An arginine, with its long stem and positively charged tip, sits on a strand of the target, a Sphaerotilaceae copper metallochaperone that is a bacterial analog of Cox17.

Target sequence: MNATPLRRQLLRTGLALGAALALPAARACEFTTGTLRVTHPWTRASDGDTAVLCMKFDEVVEADRLVLVETPIATRAEMAGELALPHVDFLIPAGQTVHLEEAGTYVRLLGLRFPLELGRSYPLRLGFEKAGVFKANLTVDYGRFR

Starting minibinder, 79 residues: SELRRELKEVRREIKEILRTYKLSDEDREDLEPAYDLAKAIYRFYFGGMPSPPDESDIRWIRERLRDIREVMEEVKRAA

A model of the two together, with the target as the first chain:
């Protein structure tokens, strides 16, 4: 039984019913650009002003580069972890499975506009240097399994 | 589209409230995030790199518009 922030959210907004109704099975969302596949853009529940955005790239036909991450729930995004940069720039080599994950390189969302609650999804845009711009969803969950 | 117009309308209405009502500092601080959110949603879906909202996006936008209008009404009542 967790966690004072979750209980407070339920009391303030009545979200318990909405969250229960909105919970599909916790499945990976897969999106293909035609030249690579993106799996499960996700973050943890957060009551702070930043979040960690993780995902997997595979079935990479030709090398590409993630150069844009946008969402209306945050003011900006940057590379973080091992290859930190004040903007988004991440190489995706051909023929490899590559992860954005906390143990390595990931994306940090900054200036969150409201708390992120477990089980919710939010609009996300990913832009690739070669594959183009792609509309996706950001899911708040535990991030296990890919 | 209807959502495009409503997002523009909400931004305009917030500016009007800020200009015409005598608001406490707290009420002004409540309106600023609502204005910024409406602007961010508009830019994401209807700005220079537009993406038509799908059904789940439409539901999400309408929930956010409801939240924004609730802030607007609370501030107007307190003025």
């Amino acid at each position: 039984m967790n966690a004072t922030p979750l209980r407070r959210q339920l009391l303030r907004t009545g979200l318990a019913l909405g969250a229960a109704l909105a919970l599909p099975a916790a499945r990976a969302c897969e999106f293909t650009t035609g030249t690579l596949r993106v799996t499960h853009p996700w973050t943890r529940a957060s009551d702070g002003d930043t979040a960690v955005l993780c995902m997997k790239f595979d079935e990479v036909v030709e090398a590409d580069r993630l150069v844009l991450v946008e969402t209306p729930i945050a003011t900006r995004a940057e590379m973080a972890g091992e290859l930190a940069l004040p903007h988004v720039d991440f190489l995706i080599p051909a023929g490899q499975t590559v992860h954005l994950e906390e143990a390595g390189t990931y994306v940090r969302l900054l200036g969150l506009r409201f708390p992120l609650e477990l089980g919710r999804s939010y609009p996300l845009r990913l832009g690739f240097e070669k594959a183009g711009v792609f509309k996706a969803n950001l899911t708040v969950d535990y991030g296990r399994f890919r | 589209s209807e959502l495009r117009r409503e997002l523009k309308e909400v931004r305009r209405e917030i500016k009007e409230i800020l200009r015409t009502y005598k608001l406490s500092d707290e009420d002004r601080e409540d309106l600023e995030p609502a204005y910024d959110l409406a602007k961010a949603i508009y830019r994401f879906y209807f700005g220079g790199m537009p993406s038509p909202p799908d059904e789940s996006d439409i539901r999400w936008i309408r929930e956010r518009l409801r939240d924004i209008r609730e802030v607007m009404e609370e501030v107007k009542r307190a003025a």

All structures here are computed, and effects on binding are judged from those models rather than measured.

That arginine is the target's R125. The site also includes P123, V133 and K135 on strands, and P72, R113 and F114 in loops. Each variant makes replacements in the binder and is compared with the incumbent, the best design so far, initially the starting sequence.

## Variant 1

Would L to Y at position 37 and A to G at position 40 make predicted binding weaker or stronger? Much weaker, most likely.

In the incumbent's second helix, L37 rests against target F114 and A40 against target P72. The variant yields no reliable placement. Tyrosine adds bulk, while glycine removes a methyl group and tends to loosen helices, so either could be responsible.

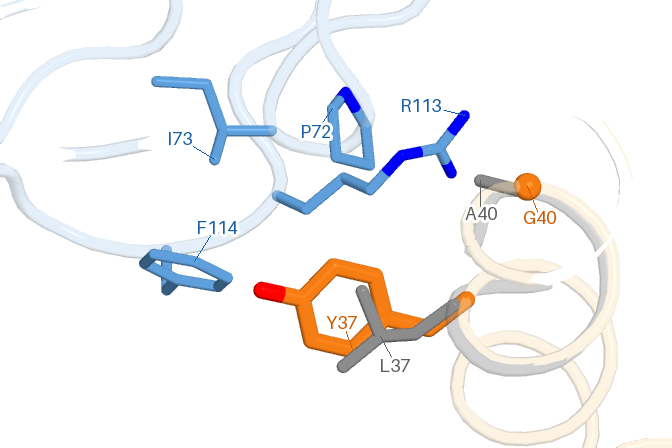
L to Y at position 37 and A to G at position 40, overlaid on the earlier pose near target P72 and F114, with old side chains gray, new ones orange and target residues blue. Dashes in these pictures mark polar contacts in a single prediction; the text goes by what most predictions agree on, which may be fewer bonds.

## Variant 2

With F to L at position 44 and R to S at position 64, which word fits the predicted binding, stronger or weaker? Weaker, by far.

Binder F44, on the second helix, nestles among target T71, P72, P123, L124, R125 and K135 and makes a backbone hydrogen bond with R125. Binder R64, on the third helix, lies against target F114. Both replacements shrink a contacting side chain, which may explain why no dependable complex emerges.

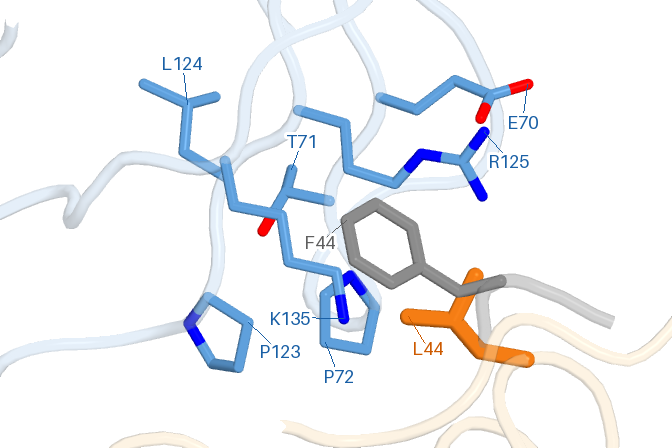
F to L at position 44, with target P72, P123 and R125.

## Variant 3

Is modelled binding worse or better with M to V at position 49 and S to K at position 51? Much worse.

In the binder's loop, M49 touches target V133 and makes a backbone hydrogen bond with R125, to which S51 also hydrogen-bonds. Neither new residue holds a contact, and the binder moves. Valine may be too short, and lysine brings positive charge toward an arginine.

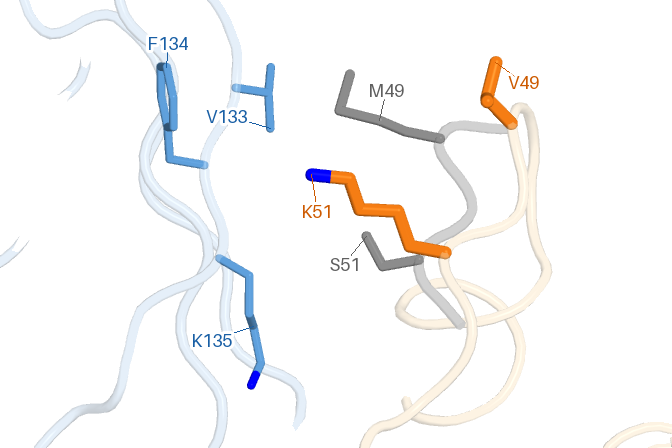
M to V at position 49 and S to K at position 51 near target V133 and K135, with the old binder overlaid on the new pose.

## Variant 4

How do S to A at position 51 and V to A at position 75 rate for predicted binding? Harmful, most likely.

Alanine lacks the hydroxyl of S51, and that hydrogen bond to target R125 disappears. So do binder M49's bond to R125 and binder E63's salt bridge with target R120, while F44 trades target K135 for E70. Third-helix position 75 makes no lasting contact either way, making the hydroxyl the likelier cause.

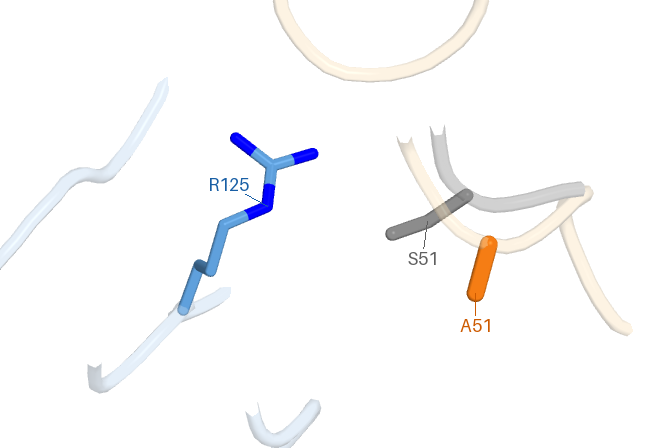
S to A at position 51, with target R125.

## Variant 5

Would S to Q at position 56 and E to R at position 70 weaken or strengthen predicted binding? Strengthen it, most likely, and this variant becomes the incumbent.

Neither original third-helix residue keeps contact with the target. Now Q56 grazes target S121 and N137, while R70 lies against target Q9 and hydrogen-bonds to it. Longer polar side chains seem to reach new partners, though the credit cannot be divided.

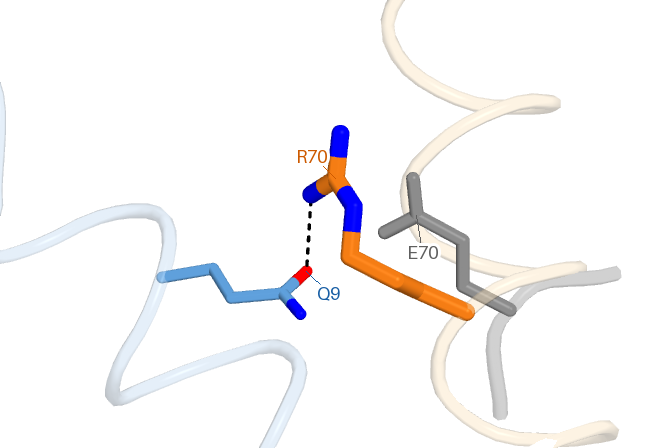
E to R at binder position 70, with target Q9.

## Variant 6

Stronger or weaker: which is expected of binding with F to H at position 44 and D to E at position 67? Far weaker.

The model cannot settle on a complex. Third-helix D67 only brushes target L6, Q9 and L10, and glutamate keeps its charge. Suspicion therefore falls on histidine, a smaller, more polar ring than phenylalanine, facing the target's prolines.

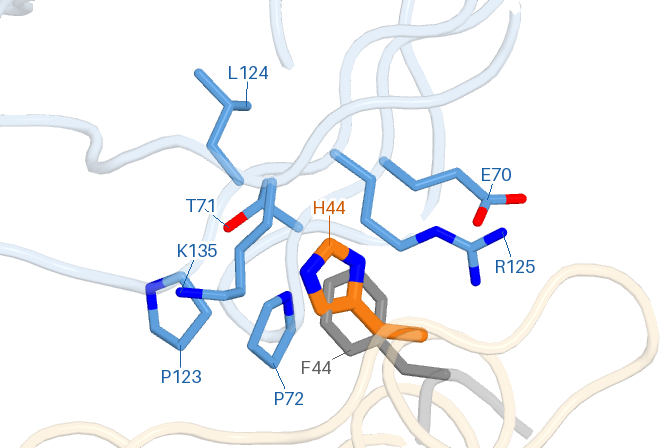
F to H at position 44, with target P72, P123 and R125.

## Variant 7

Is predicted binding worse or better with E to K at both positions 63 and 74? Neither; it is about unchanged, and the incumbent stays.

On the third helix, E63's salt bridge with target R120 gives way to like charges close together, and E74's faint contact with target Q9 goes. The salt bridge appears dispensable, perhaps because water screens these charges.

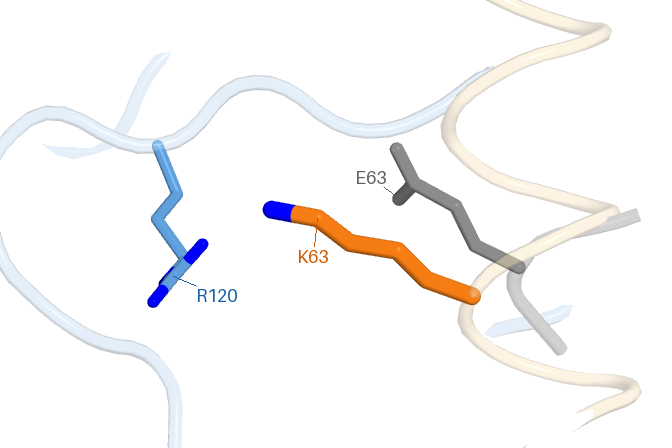
E to K at position 63, with target R120.

## Variant 8

What is the expected effect on binding of E to R at position 26 and L to F at position 37? Harmful, most likely.

Position 26, on the second helix, stays clear of the target. F37 keeps leucine's contact with target F114 and adds P72 and R113. These extra contacts do not explain the decline; the rigid ring may fit less comfortably, or the distant charge reversal may matter.

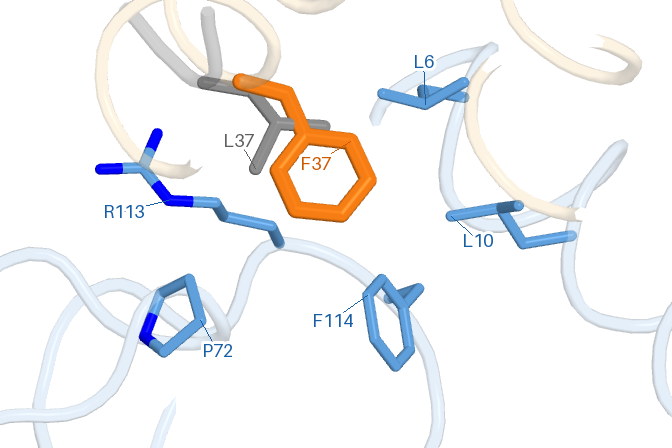
L to F at position 37, with target P72, R113 and F114.

## Variant 9

Would a variant with D to L at position 30 and F to E at position 44 be predicted to bind more weakly or more strongly? Much more weakly.

Second-helix D30 touches target P5 in the incumbent, but the variant has no trustworthy placement. Glutamate might seem a match for target R125 and K135, yet it probably cannot replace a ring's broad nonpolar surface, and burying charge is costly.

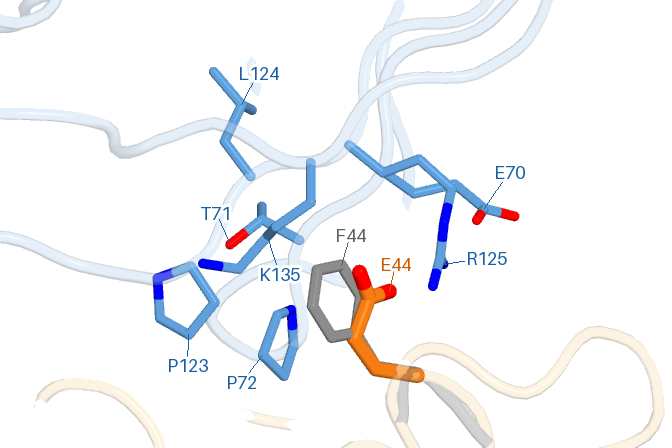
F to E at position 44, overlaid on the earlier pose near target P123, R125 and K135.

## Variant 10

Which word suits modelled binding after F to Y at position 44 and E to L at position 74, stronger or weaker? Weaker, by a wide margin.

Y44 gains a hydrogen bond to the target's R125 backbone and touches its E70, but leaves L124 and K135. Binder L74 meets target L11 instead of skimming Q9, and D67 meets target L15. The binder repositions, separating its Y45, M49 and S51 from target P123, V133 and R125, respectively. Even an added hydroxyl may upset the fit, though L74 could also drive the move.

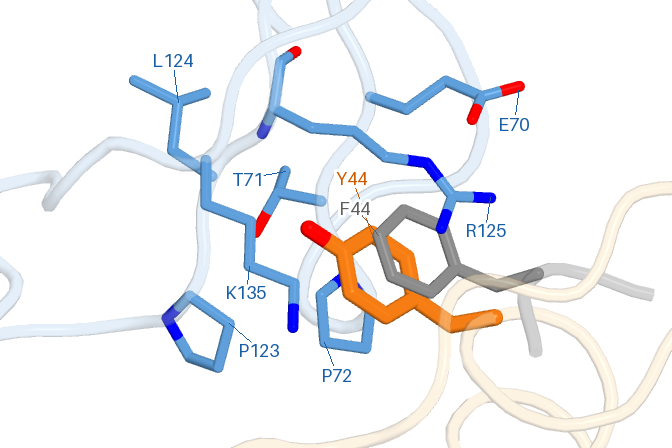
F to Y at position 44, with target E70, L124, R125 and K135.

## Variant 11

Is predicted binding worse or better with Y to F at position 45 and G to P at position 48? Better, and this variant takes over as incumbent.

Second-helix F45 leans on target P123 just as tyrosine does, so the hydroxyl seems unnecessary. Loop position 48 has no lasting contact before or after. The contacts leave the gain unexplained, though proline may stiffen the loop carrying M49 and S51.

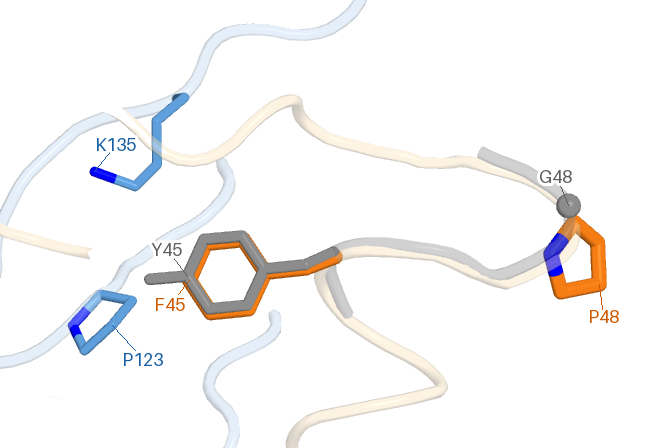
Y to F at position 45 and G to P at position 48, with target P123 and K135.

## Variant 12

How should L to Y at position 37 and Q to N at position 56 be rated for predicted binding? Probably harmful.

Y37 touches target R113 as well as F114, while the shorter N56 loses glutamine's light contact with target S121 and N137. Either may cost something, but as in variant 8, a ring at position 37 touches more without evident benefit.

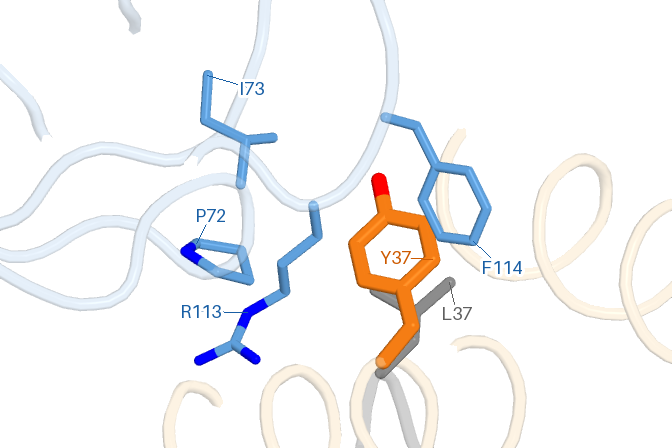
L to Y at position 37, with target R113 and F114.

## Variant 13

Would M to D at position 49 and S to W at position 51 leave modelled binding weaker or stronger? Much weaker, most likely.

D49 only grazes target R125, giving up the backbone bond and the V133 contact. W51 spreads over target R125, V133, F134 and K135 but lacks serine's hydrogen bond, and binder F44 loses K135. Bulk apparently fails to make up for the loop's bonds to R125.

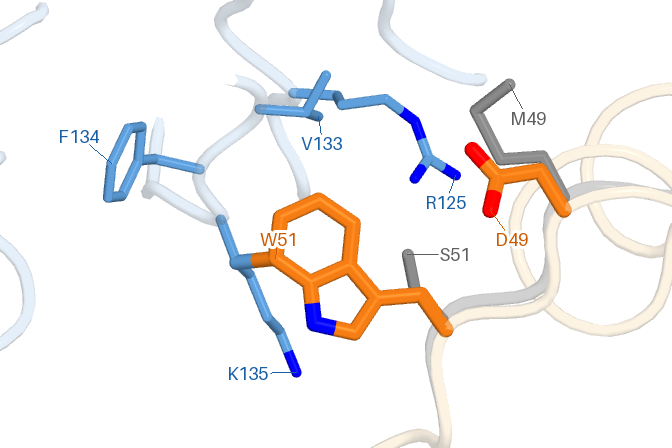
M to D at position 49 and S to W at position 51 near target R125, V133 and K135, with the old binder overlaid on the new pose.

## Variant 14

Is stronger or weaker the word for predicted binding with P to E at position 33 and M to R at position 49? Neither; it is about equal, and the incumbent remains.

Second-helix position 33 stays out of contact. Although the binder shifts, R49 preserves the backbone bond with target R125 and the V133 contact, adding target L68 and a salt bridge with target E70. Arginine's long stem plausibly stands in for methionine.

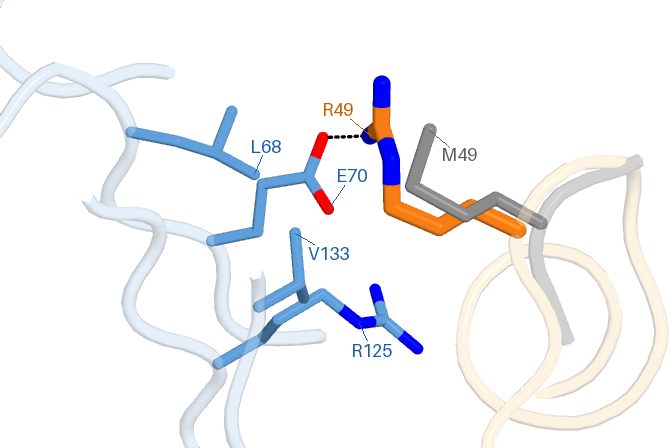
M to R at position 49 near target L68, E70, R125 and V133, with the old binder overlaid on the new pose.

## Variant 15

Is binding expected to be worse or better with L to F at position 37 and A to M at position 40? Far worse.

F37 still meets target F114, but M40 keeps only P72, whereas the incumbent's A40 also touches R113. The binder resettles, with its D36 against target R113 and its P52 making a backbone bond with K135. Meanwhile F44 loses K135, and M49 loses R125 and V133. The added bulk may lever the helix out of place.

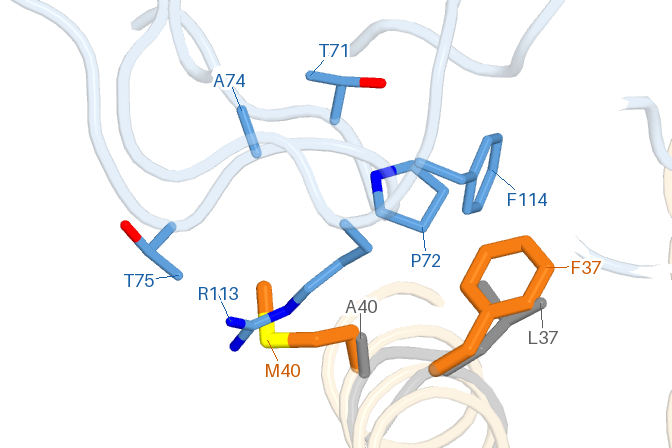
L to F at position 37 and A to M at position 40 near target P72, R113 and F114, with the old binder overlaid on the new pose.

## Variant 16

What rating do L to A at position 37 and F to W at position 44 earn for predicted binding? Very harmful, most likely.

A37 still reaches target F114, and W44 trades target K135 for E70 while losing the backbone bond with R125. The binder is displaced, parting its A40 from target P72 and its M49 from R125 and V133. Tryptophan is probably too large here.

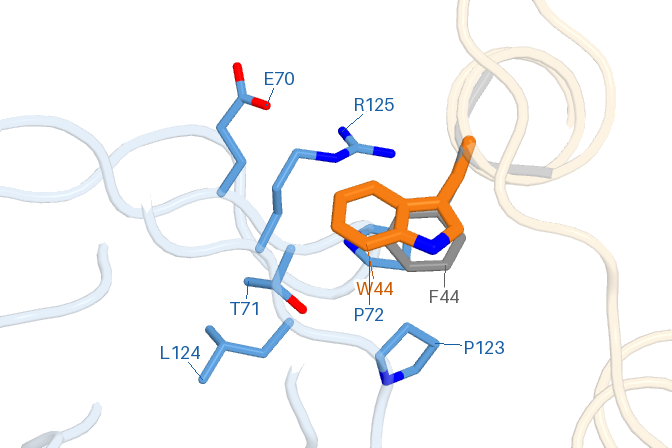
F to W at position 44 near target E70, P72 and R125, with the old binder overlaid on the new pose.

## Variant 17

Would A to Y at position 40 and F to M at position 44 weaken or strengthen expected binding? Weaken it greatly, most likely.

No credible docking is found. Tyrosine may crowd target P72 and R113, where alanine fits, while flexible methionine lacks the flat face that F44 presents to the target.

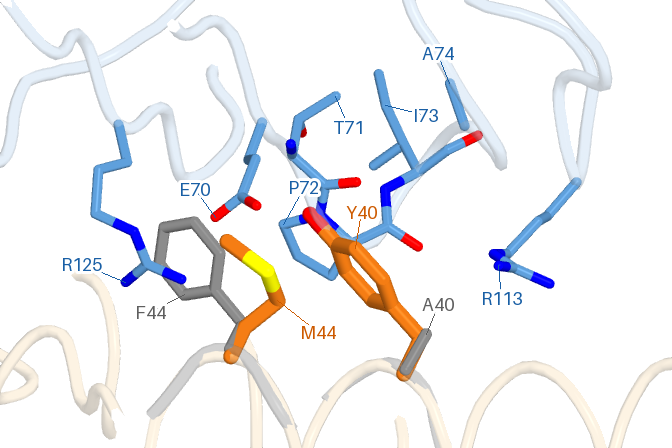
A to Y at position 40 and F to M at position 44, overlaid on the earlier pose near target P72, R113 and R125.

## What the target wants

The best design is variant 11, which carries Q56, R70, F45 and P48. Its interface is modelled with confidence, and it is predicted to bind better than the start.

Final sequence: SELRRELKEVRREIKEILRTYKLSDEDREDLEPAYDLAKAIYRFFFGPMPSPPDEQDIRWIRERLRDIRRVMEEVKRAA

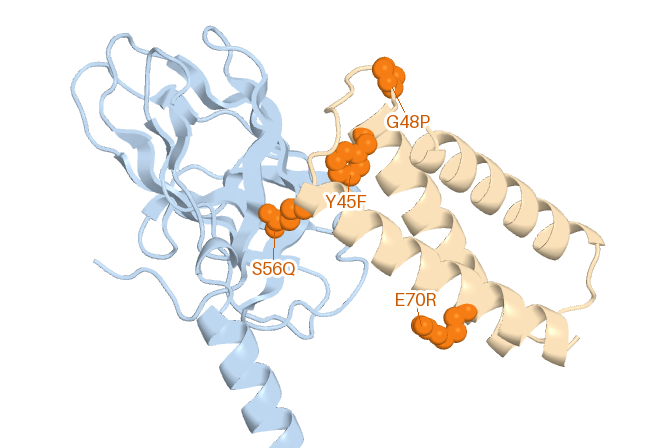
The final complex, with the target pale blue, the binder pale orange and side chains that differ from the start as orange spheres.

The predictions favor phenylalanine at binder position 44, among target P72, P123 and R125. Every alternative tried fares far worse, although each comes with a second replacement. Nearby, they favor leucine at 37 against target F114, a small alanine at 40 against P72, and an aromatic ring at 45 against P123.

In the binder's loop, they favor serine at 51 and a long side chain at 49, methionine or arginine, preserving the hydrogen bonds with target R125. Binder W60 covers target P72, I73, Y122 and P123, and binder D54 and D57 form salt bridges with K135, but these positions go untested. Q56 with R70, and F45 with P48, are supported only as pairs.

The models discourage rings at 37, glycine or bulk at 40, any tested substitute at 44, and replacements that break the loop's bonds to R125, even when they bring new contacts.